Researcher: The target is the B5 domain of the phenylalanine--tRNA ligase beta subunit from Streptococcus thermophilus: TEPVQVSTSLDYVNVRLGTELTFADIEDVFAKLGFGLTGDADRFTVSVPRRRWDISIQADLVEEIARIYGYEKLPT

The starting antibody Fv, numbered sequentially along each chain, is: VH: QITLKESGPTLVKPTQTLTLTCTFSGFSLSTGGIEVSWIRQPPGKALEWLASIIVFDIKAYNPSLKSRLTVTKDTSKNQVVLTMTNMDPVDTATYYCARAENNALAYWGQGTLVTVSS VL: DIQMTQSPSSLSTSVGDRVTITCRASQDVEWFLAWYQQKPGKAPKLLIYDADKLQSGVASRFSGSGSGTDFTFTISSLQPEDVATYFCQQSLELPTTFGQGTKLEIK

Predicted structure:
């Protein structure tokens, strides 16, 4: 019933993806997904709708960010 | 349940290439969000991270060893393979594969001792 | 690379005592800090993740605290089966790095 809350940091995302995303990029991704987003680059929390039961931990957020940002934009 | 098992040679000679395989049971490597790491531990010493396969087959390597390491994933066999070239006696260690959960290595294989000696 | 420095390097204490081990990171690792237990000849066992969260199936006498660069691991009442080496790991930056370990023994 309640959305799942998952938190991470911009640094964590960028280290895992090998990118230099900005927090604005993060805001854009989750706006496109229609997910709630609070916080800032140091710690942000995503409200994940229950229909996305596959997103429950930080690694899942990283995967979703990469999917929406675009695989072709990721370094090798 | 979720298990990992390392397999490969336990004795290699200096300059040879080491190939280790981690076989997974209880989950599929095709599942998203799975990070798999190779870690080694020389006898009596600290753990050292070697390489990881992160989301979308992004590979990360310990910079001090990067030229010697290759990590690959074979989803059809549910395996991750580590190759380490130009082995030296200082590389003698127990080699582990591990899977991350919640930003920490929650599942470990039993480890395999690899001795590098002529 | 982020150095993880543990203190003390070894500790000998009595069953029932409170045990405290510290881990200091050379750079801010936020909350991405884990604690492991390793017994001789065995793979490490995860005890604490995200600095202060208890891994499923781990006894409640184990706890962690801290953030940034200073982290503490506590065993509230030492049990005989807790004889092991304990070490921390930061997982914010790559290469992920481990402390050298604290060997815990019973007097």
């Amino acid at each position: 019933t309640e959305p799942v809350q998952v938190s991470t940091s911009l640094d964590y995302v960028n280290v895992r993806l090998g990118t230099e995303l900005t927090f604005a990029d993060i805001e854009d991704v989750f706006a496109k997904l229609g997910f709630g987003l609070t916080g800032d680059a140091d710690r942000f929390t995503v409200s994940v709708p229950r229909r996305r039961w596959d997103i429950s931990i930080q690694a899942d957020l990283v995967e979703e960010i990469a999917r929406i940002y675009g695989y072709e934009k990721l370094p090798t | 349940q979720i298990t990992l098992k390392e397999s490969g040679p336990t004795l290699v000679k200096p300059t040879q290439t080491l190939t280790l395989t981690c076989t997974f049971s209880g989950f599929s490597l095709s599942t998203g969000g799975i990070e798999v790491s190779w870690i080694r531990q020389p006898p009596g010493k600290a753990l050292e991270w070697l390489a990881s396969i992160i989301v979308f087959d992004i590979k990360a390597y310990n910079p001090s060893l990067k030229s010697r390491l290759t990590v690959t994933k074979d989803t059809s066999k549910n395996q991750v393979v580590l190759t380490m070239t130009n082995m030296d006696p200082v590389d003698t260690a127990t080699y582990y594969c591990a899977r991350a959960e919640n930003n920490a290595l929650a599942y470990w294989g039993q480890g395999t001792l690899v001795t590098v000696s002529s | 690379d982020i150095q993880m420095t543990q203190s003390p390097s070894s500790l000998s204490t009595s069953v029932g005592d409170r045990v405290t081990i510290t881990c200091r990171a050379s750079q801010d690792v936020e909350w991405f800090l884990a604690w492991y237990q390793q017994k001789p000849g065995k793979a490490p066992k995860l005890l604490i993740y995200d600095a202060d969260k208890l891994q499923s199936g781990v006894a409640s006498r184990f706890s962690g605290s801290g953030s940034g660069t200073d982290f503490t691991f506590t065993i509230s009442s030492l049990q005989p089966e807790d004889v092991a080496t304990y070490f921390c790991q930061q997982s914010l930056e790559l290469p992920t790095t481990f402390g050298q370990g604290t060997k815990l023994e019973i007097k």

Modeller: Every structure and outcome here is a prediction, with no binding measurement behind it.

Researcher: Could VH G32A cost the binder some of its grip?

Modeller: Yes, the predicted grip loosens. This CDR-H1 glycine only grazes target D60 and E63, and the alanine variant cannot be placed reliably. Perhaps the loop needs glycine's flexibility or has no room for a methyl group.

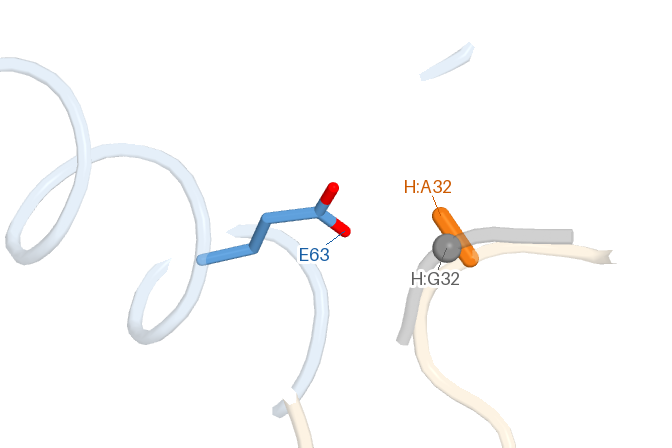
VH G32A near target E63, with the old side chain gray, the new one orange and target residues blue. Dashes in these pictures mark polar contacts in a single prediction; some don't hold up in repeat predictions, and the text doesn't count them.

Researcher: Is VL F32H a gain or a loss for binding?

Modeller: Seemingly neither; it is predicted to be a wash, so the parent stays. Phenylalanine rests against target Y12 and Q58. Histidine keeps a ring against the tyrosine and hydrogen-bonds to the glutamine, apparently an even trade.

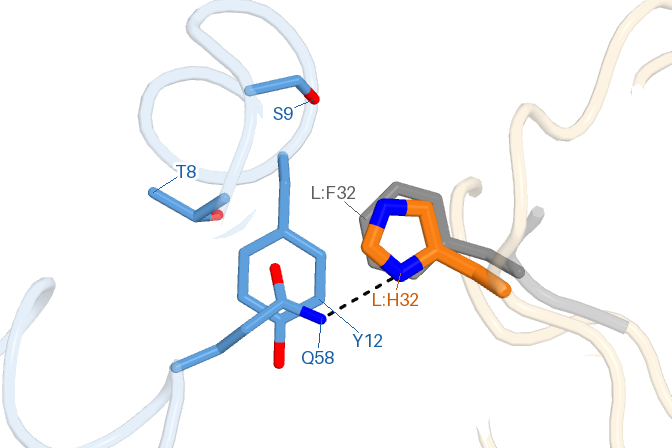
VL F32H with target T8, S9, Y12 and Q58.

Researcher: Give me a call on VH I54L: keep, cut, or indifferent?

Modeller: Cut; modelled binding worsens. The CDR-H2 isoleucine lies against target R16, while the leucine variant's placement is uncertain. The two are the same size, so where the side chain branches may matter.

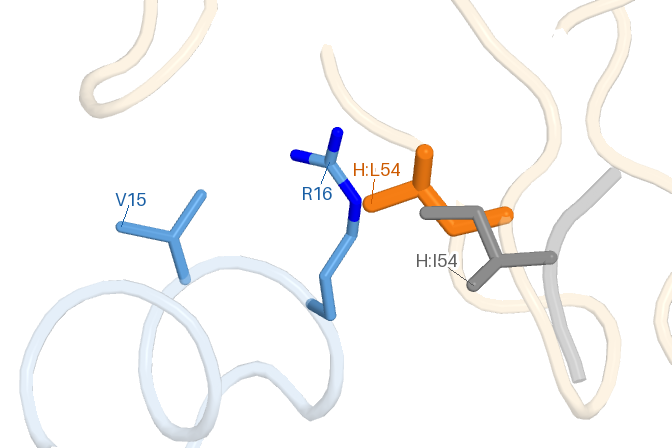
VH I54L beside target V15 and R16.

Researcher: What's the verdict on VH N103R?

Modeller: Unfavourable, with much weaker binding expected. This CDR-H3 asparagine nestles against target Y12 and Q58 and hydrogen-bonds to both. Arginine yields no trustworthy complex, possibly because it is too long for that polar niche.

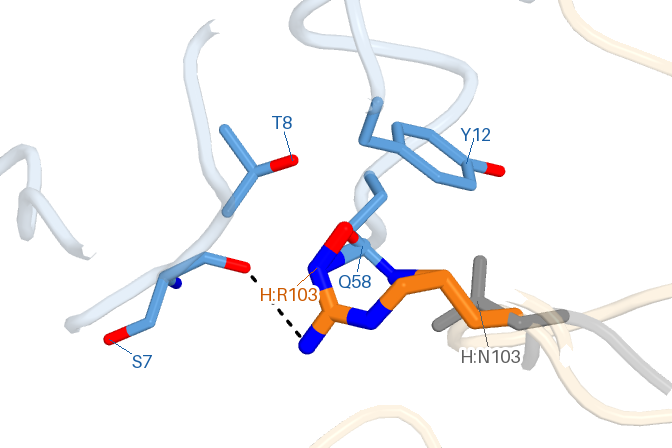
VH N103R with target S7, T8, Y12 and Q58.

Researcher: Does VL L92F bind less or more avidly than the parent?

Modeller: Far less avidly, by prediction. The CDR-L3 leucine fits against target D11 and Y12, and its backbone hydrogen-bonds to target R16. Phenylalanine's contacts are unresolved, but a bulky, rigid ring may disturb that fit.

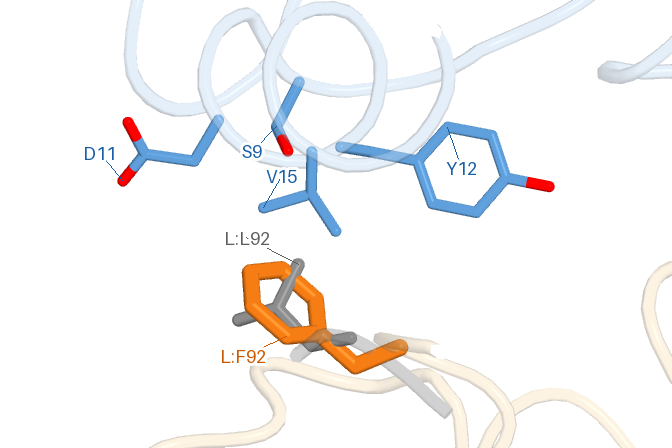
VL L92F among target S9, D11, Y12 and V15.

Researcher: Could VL D50L weaken the hold on the target?

Modeller: Yes, the computed hold weakens. The CDR-L2 aspartate only brushes target Q58, and the leucine variant has no dependable bound structure. The contacts do not explain this loss.

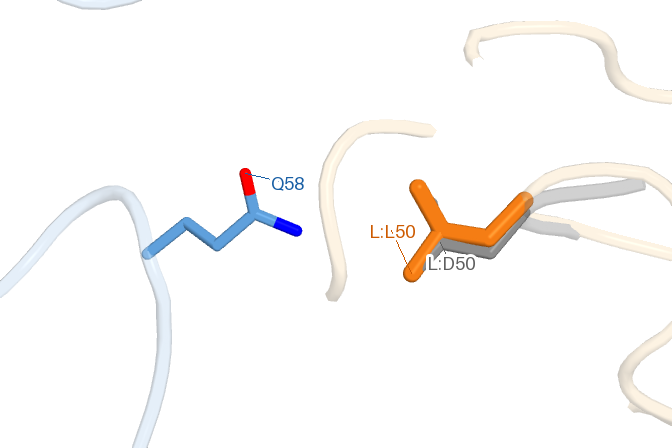
VL D50L laid onto the parent's pose, near target Q58.

Researcher: In your view, is VL W31K a gain or a loss?

Modeller: A large predicted loss. The CDR-L1 tryptophan leans on target T8 and R43. The lysine variant cannot be positioned with confidence; it gives up a broad ring and may bring positive charge too near that arginine.

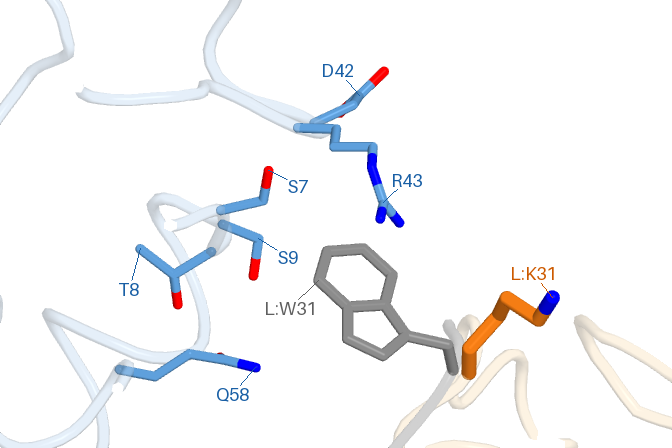
VL W31K overlaid on the parent's pose, with target T8, S9, D42 and R43.

Researcher: Keep, cut, or indifferent on VL L94Q?

Modeller: Cut; predicted binding falls sharply. The leucine makes a hydrophobic contact with target V15. No reliable arrangement emerges for glutamine, whose polar amide is presumably a poor partner for valine.

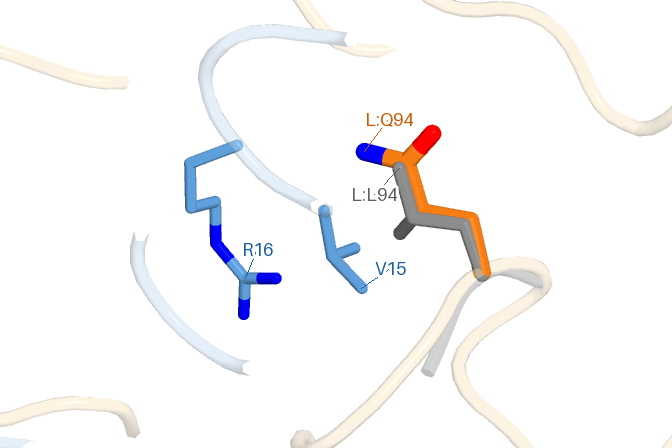
VL L94Q laid onto the parent's pose, by target V15 and R16.

Researcher: What's the verdict on VH I58W?

Modeller: Unfavourable, with weaker modelled binding. This CDR-H2 isoleucine touches target L17. Tryptophan leaves the binding mode uncertain, and its wide ring may be hard to accommodate there.

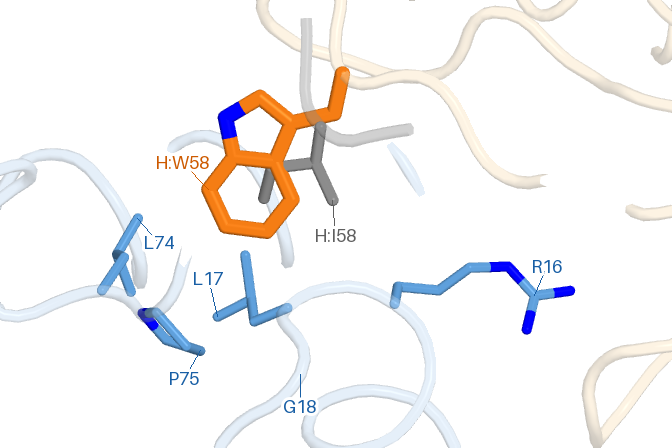
VH I58W with target R16, L17, G18, L74 and P75.

Researcher: Does VL E30K bind less or more avidly than the parent?

Modeller: More avidly, the prediction says, and it becomes the parent. The glutamate hydrogen-bonds to target S9 but sits near the like charge of target D11. Lysine lies along target S9, D11 and D42 and forms salt bridges with both aspartates, probably turning repulsion into attraction.

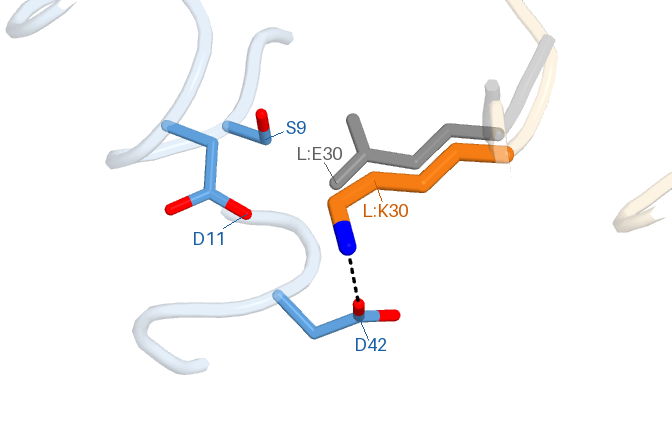
VL E30K beside target S9, D11 and D42.

Researcher: Could VL L92V cost this new parent some grip?

Modeller: Yes, the predicted grip loosens greatly. Leucine still meets target D11 and Y12, whereas the valine variant has no credible placement. With both a larger and a smaller replacement faring badly, the site seems to need leucine's particular reach and shape.

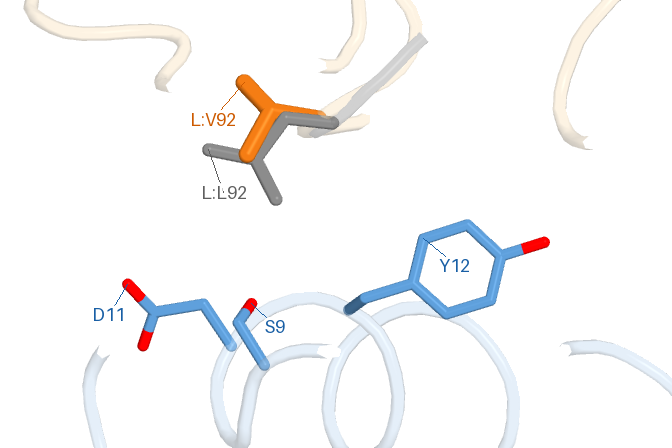
VL L92V overlaid on the parent's pose, with target S9, D11 and Y12.

Researcher: Would you call VL W31Y a gain or a loss?

Modeller: A heavy loss, as modelled. In this parent, tryptophan covers target T8, S9 and R43. Where tyrosine would settle is unclear, but the result suggests that a smaller aromatic ring is not enough.

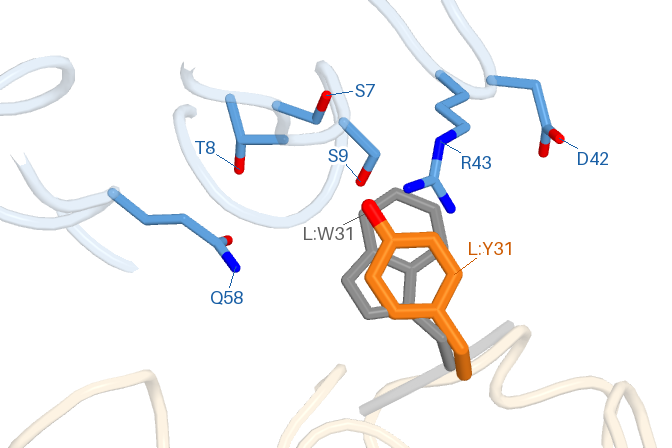
VL W31Y laid onto the parent's pose, near target T8, S9, D42 and R43.

Researcher: Your call on VH I58R: keep, cut, or indifferent?

Modeller: Keep; predicted binding improves, and it joins VL E30K in the parent. Arginine retains isoleucine's contact with target L17 and adds hydrogen bonds to the backbone of target V15 and R16. Nearby, VH V55 now meets target R16 and V62, and VH F56 meets target L17. A slender, flexible chain tipped with hydrogen-bond donors may fit where tryptophan's ring does not.

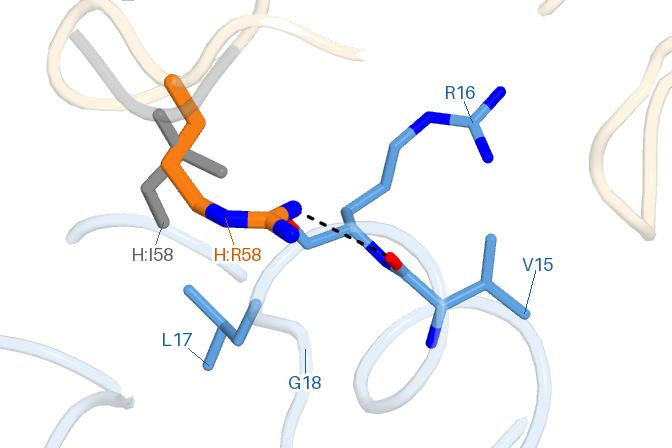
VH I58R with target V15, R16, L17 and G18.

Researcher: What's the verdict on VH G33R?

Modeller: Neutral. Computed binding is about the same, so glycine stays. Its backbone hydrogen bond to target E63 gives way to arginine salt bridges with target D54, D60 and E63, while VL S91 loses its backbone hydrogen bond to target R16. That loss, or the cost of stripping water from the charges, may cancel the benefit.

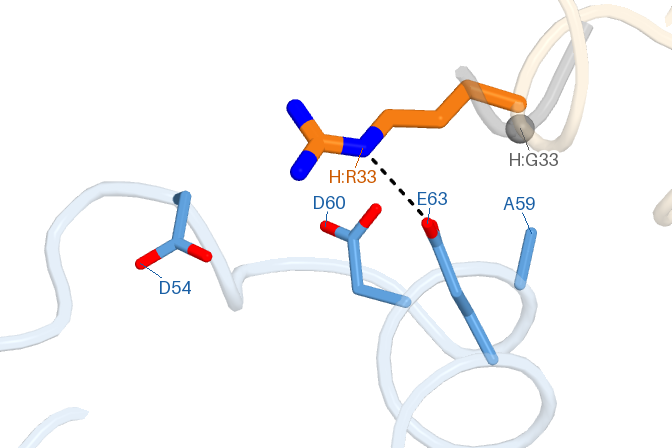
VH G33R among target D54, A59, D60 and E63.

Researcher: Does VL W31D bind less or more avidly than the parent?

Modeller: Far less avidly, as computed. Aspartate gives no dependable complex and is too small to cover target T8, S9 and R43 as tryptophan does. Since lysine and tyrosine also lose heavily, the missing indole ring is a likelier cause than charge.

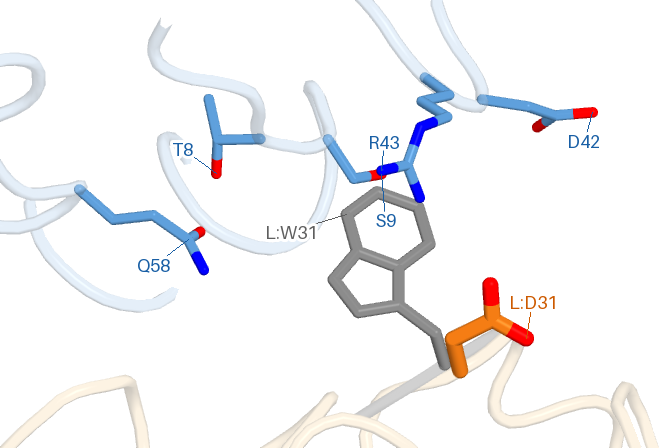
VL W31D overlaid on the parent's pose, with target T8, S9, D42, R43 and Q58.

Researcher: Could VL E93V loosen the binder's grip?

Modeller: No, the predicted grip stays much as before, and the mutation is not carried forward. Valine removes a negative charge near target D11 and touches target V15. Both sound helpful, so the contacts leave the flat result unexplained.

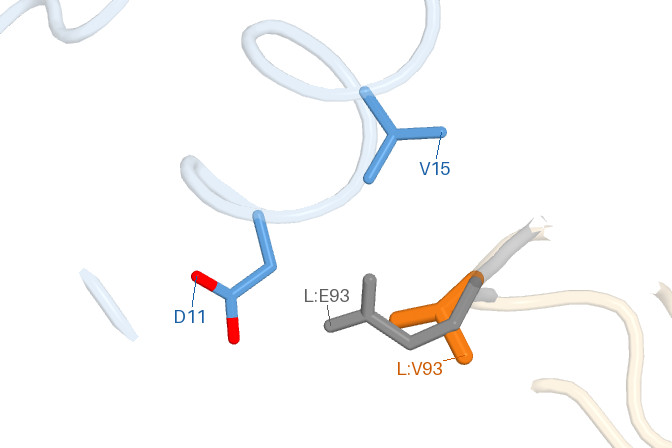
VL E93V near target D11 and V15.

Researcher: Is VH F56L a gain or a loss?

Modeller: A large predicted gain, making it the parent. Phenylalanine contacts target L17, E63, A66, Y71 and L74; leucine keeps only E63 and Y71 of these. Meanwhile VH R58 gains hydrogen bonds to the backbone of target L17 and P75 and loses that to V15, and VH N103 stops resting on target Y12. The smaller side chain may let CDR-H2 seat its arginine better.

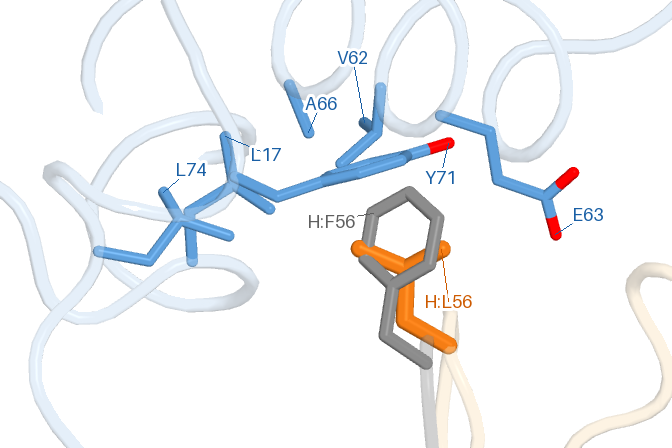
VH F56L with target L17, V62, E63, A66, Y71 and L74.

Researcher: Keep, cut, or indifferent on VL F32L?

Modeller: Cut; modelled binding worsens in this round. Phenylalanine spans target S9 and Y12, but leucine reaches only the tyrosine. VL K30 and W31 also lose touch with target S9, although VH N103 regains target Y12. Given that histidine is tolerated, a flat ring here may help support CDR-L1.

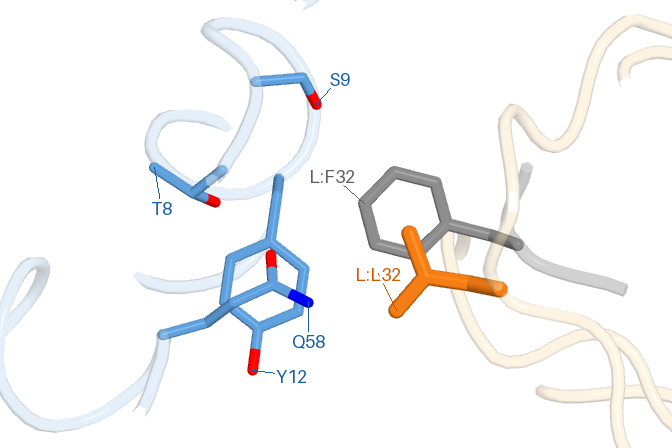
VL F32L beside target T8, S9, Y12 and Q58.

Researcher: Which design ranks best overall?

Modeller: The one carrying VH F56L/I58R and VL E30K, which has a confidently modelled interface and is predicted to bind far better than the start: VH: QITLKESGPTLVKPTQTLTLTCTFSGFSLSTGGIEVSWIRQPPGKALEWLASIIVLDRKAYNPSLKSRLTVTKDTSKNQVVLTMTNMDPVDTATYYCARAENNALAYWGQGTLVTVSS VL: DIQMTQSPSSLSTSVGDRVTITCRASQDVKWFLAWYQQKPGKAPKLLIYDADKLQSGVASRFSGSGSGTDFTFTISSLQPEDVATYFCQQSLELPTTFGQGTKLEIK

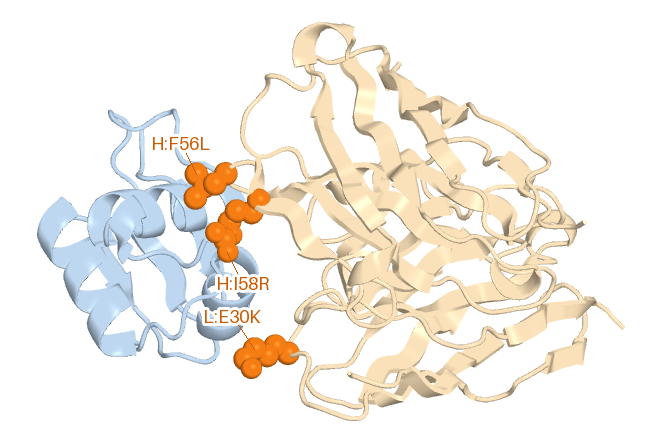
The whole final complex, target pale blue and binder pale orange, with VH F56L/I58R and VL E30K as orange spheres.

Researcher: What does this target want from a binder?

Modeller: On VL, the predictions favour a positive lysine at 30, facing target D11 and D42, tryptophan at 31 across target T8, S9 and R43, and a ring at 32 against target Y12. They also favour leucines at VL 92, against target D11 and Y12, and VL 94, against target V15.

On VH, they favour isoleucine at 54 against target R16, leucine over phenylalanine at 56 by target E63 and Y71, and arginine at 58 to reach the target's backbone. A compact, polar asparagine at VH 103 hydrogen-bonds to target Q58.

They argue against replacing VL W31, resizing VL L92, making VL L94 polar, or putting tryptophan at VH 58 or arginine at VH 103. Even VH G32 and VL D50, at the fringe of the interface, seem best left alone. Extra salt bridges or a broader contact do not by themselves mean tighter predicted binding.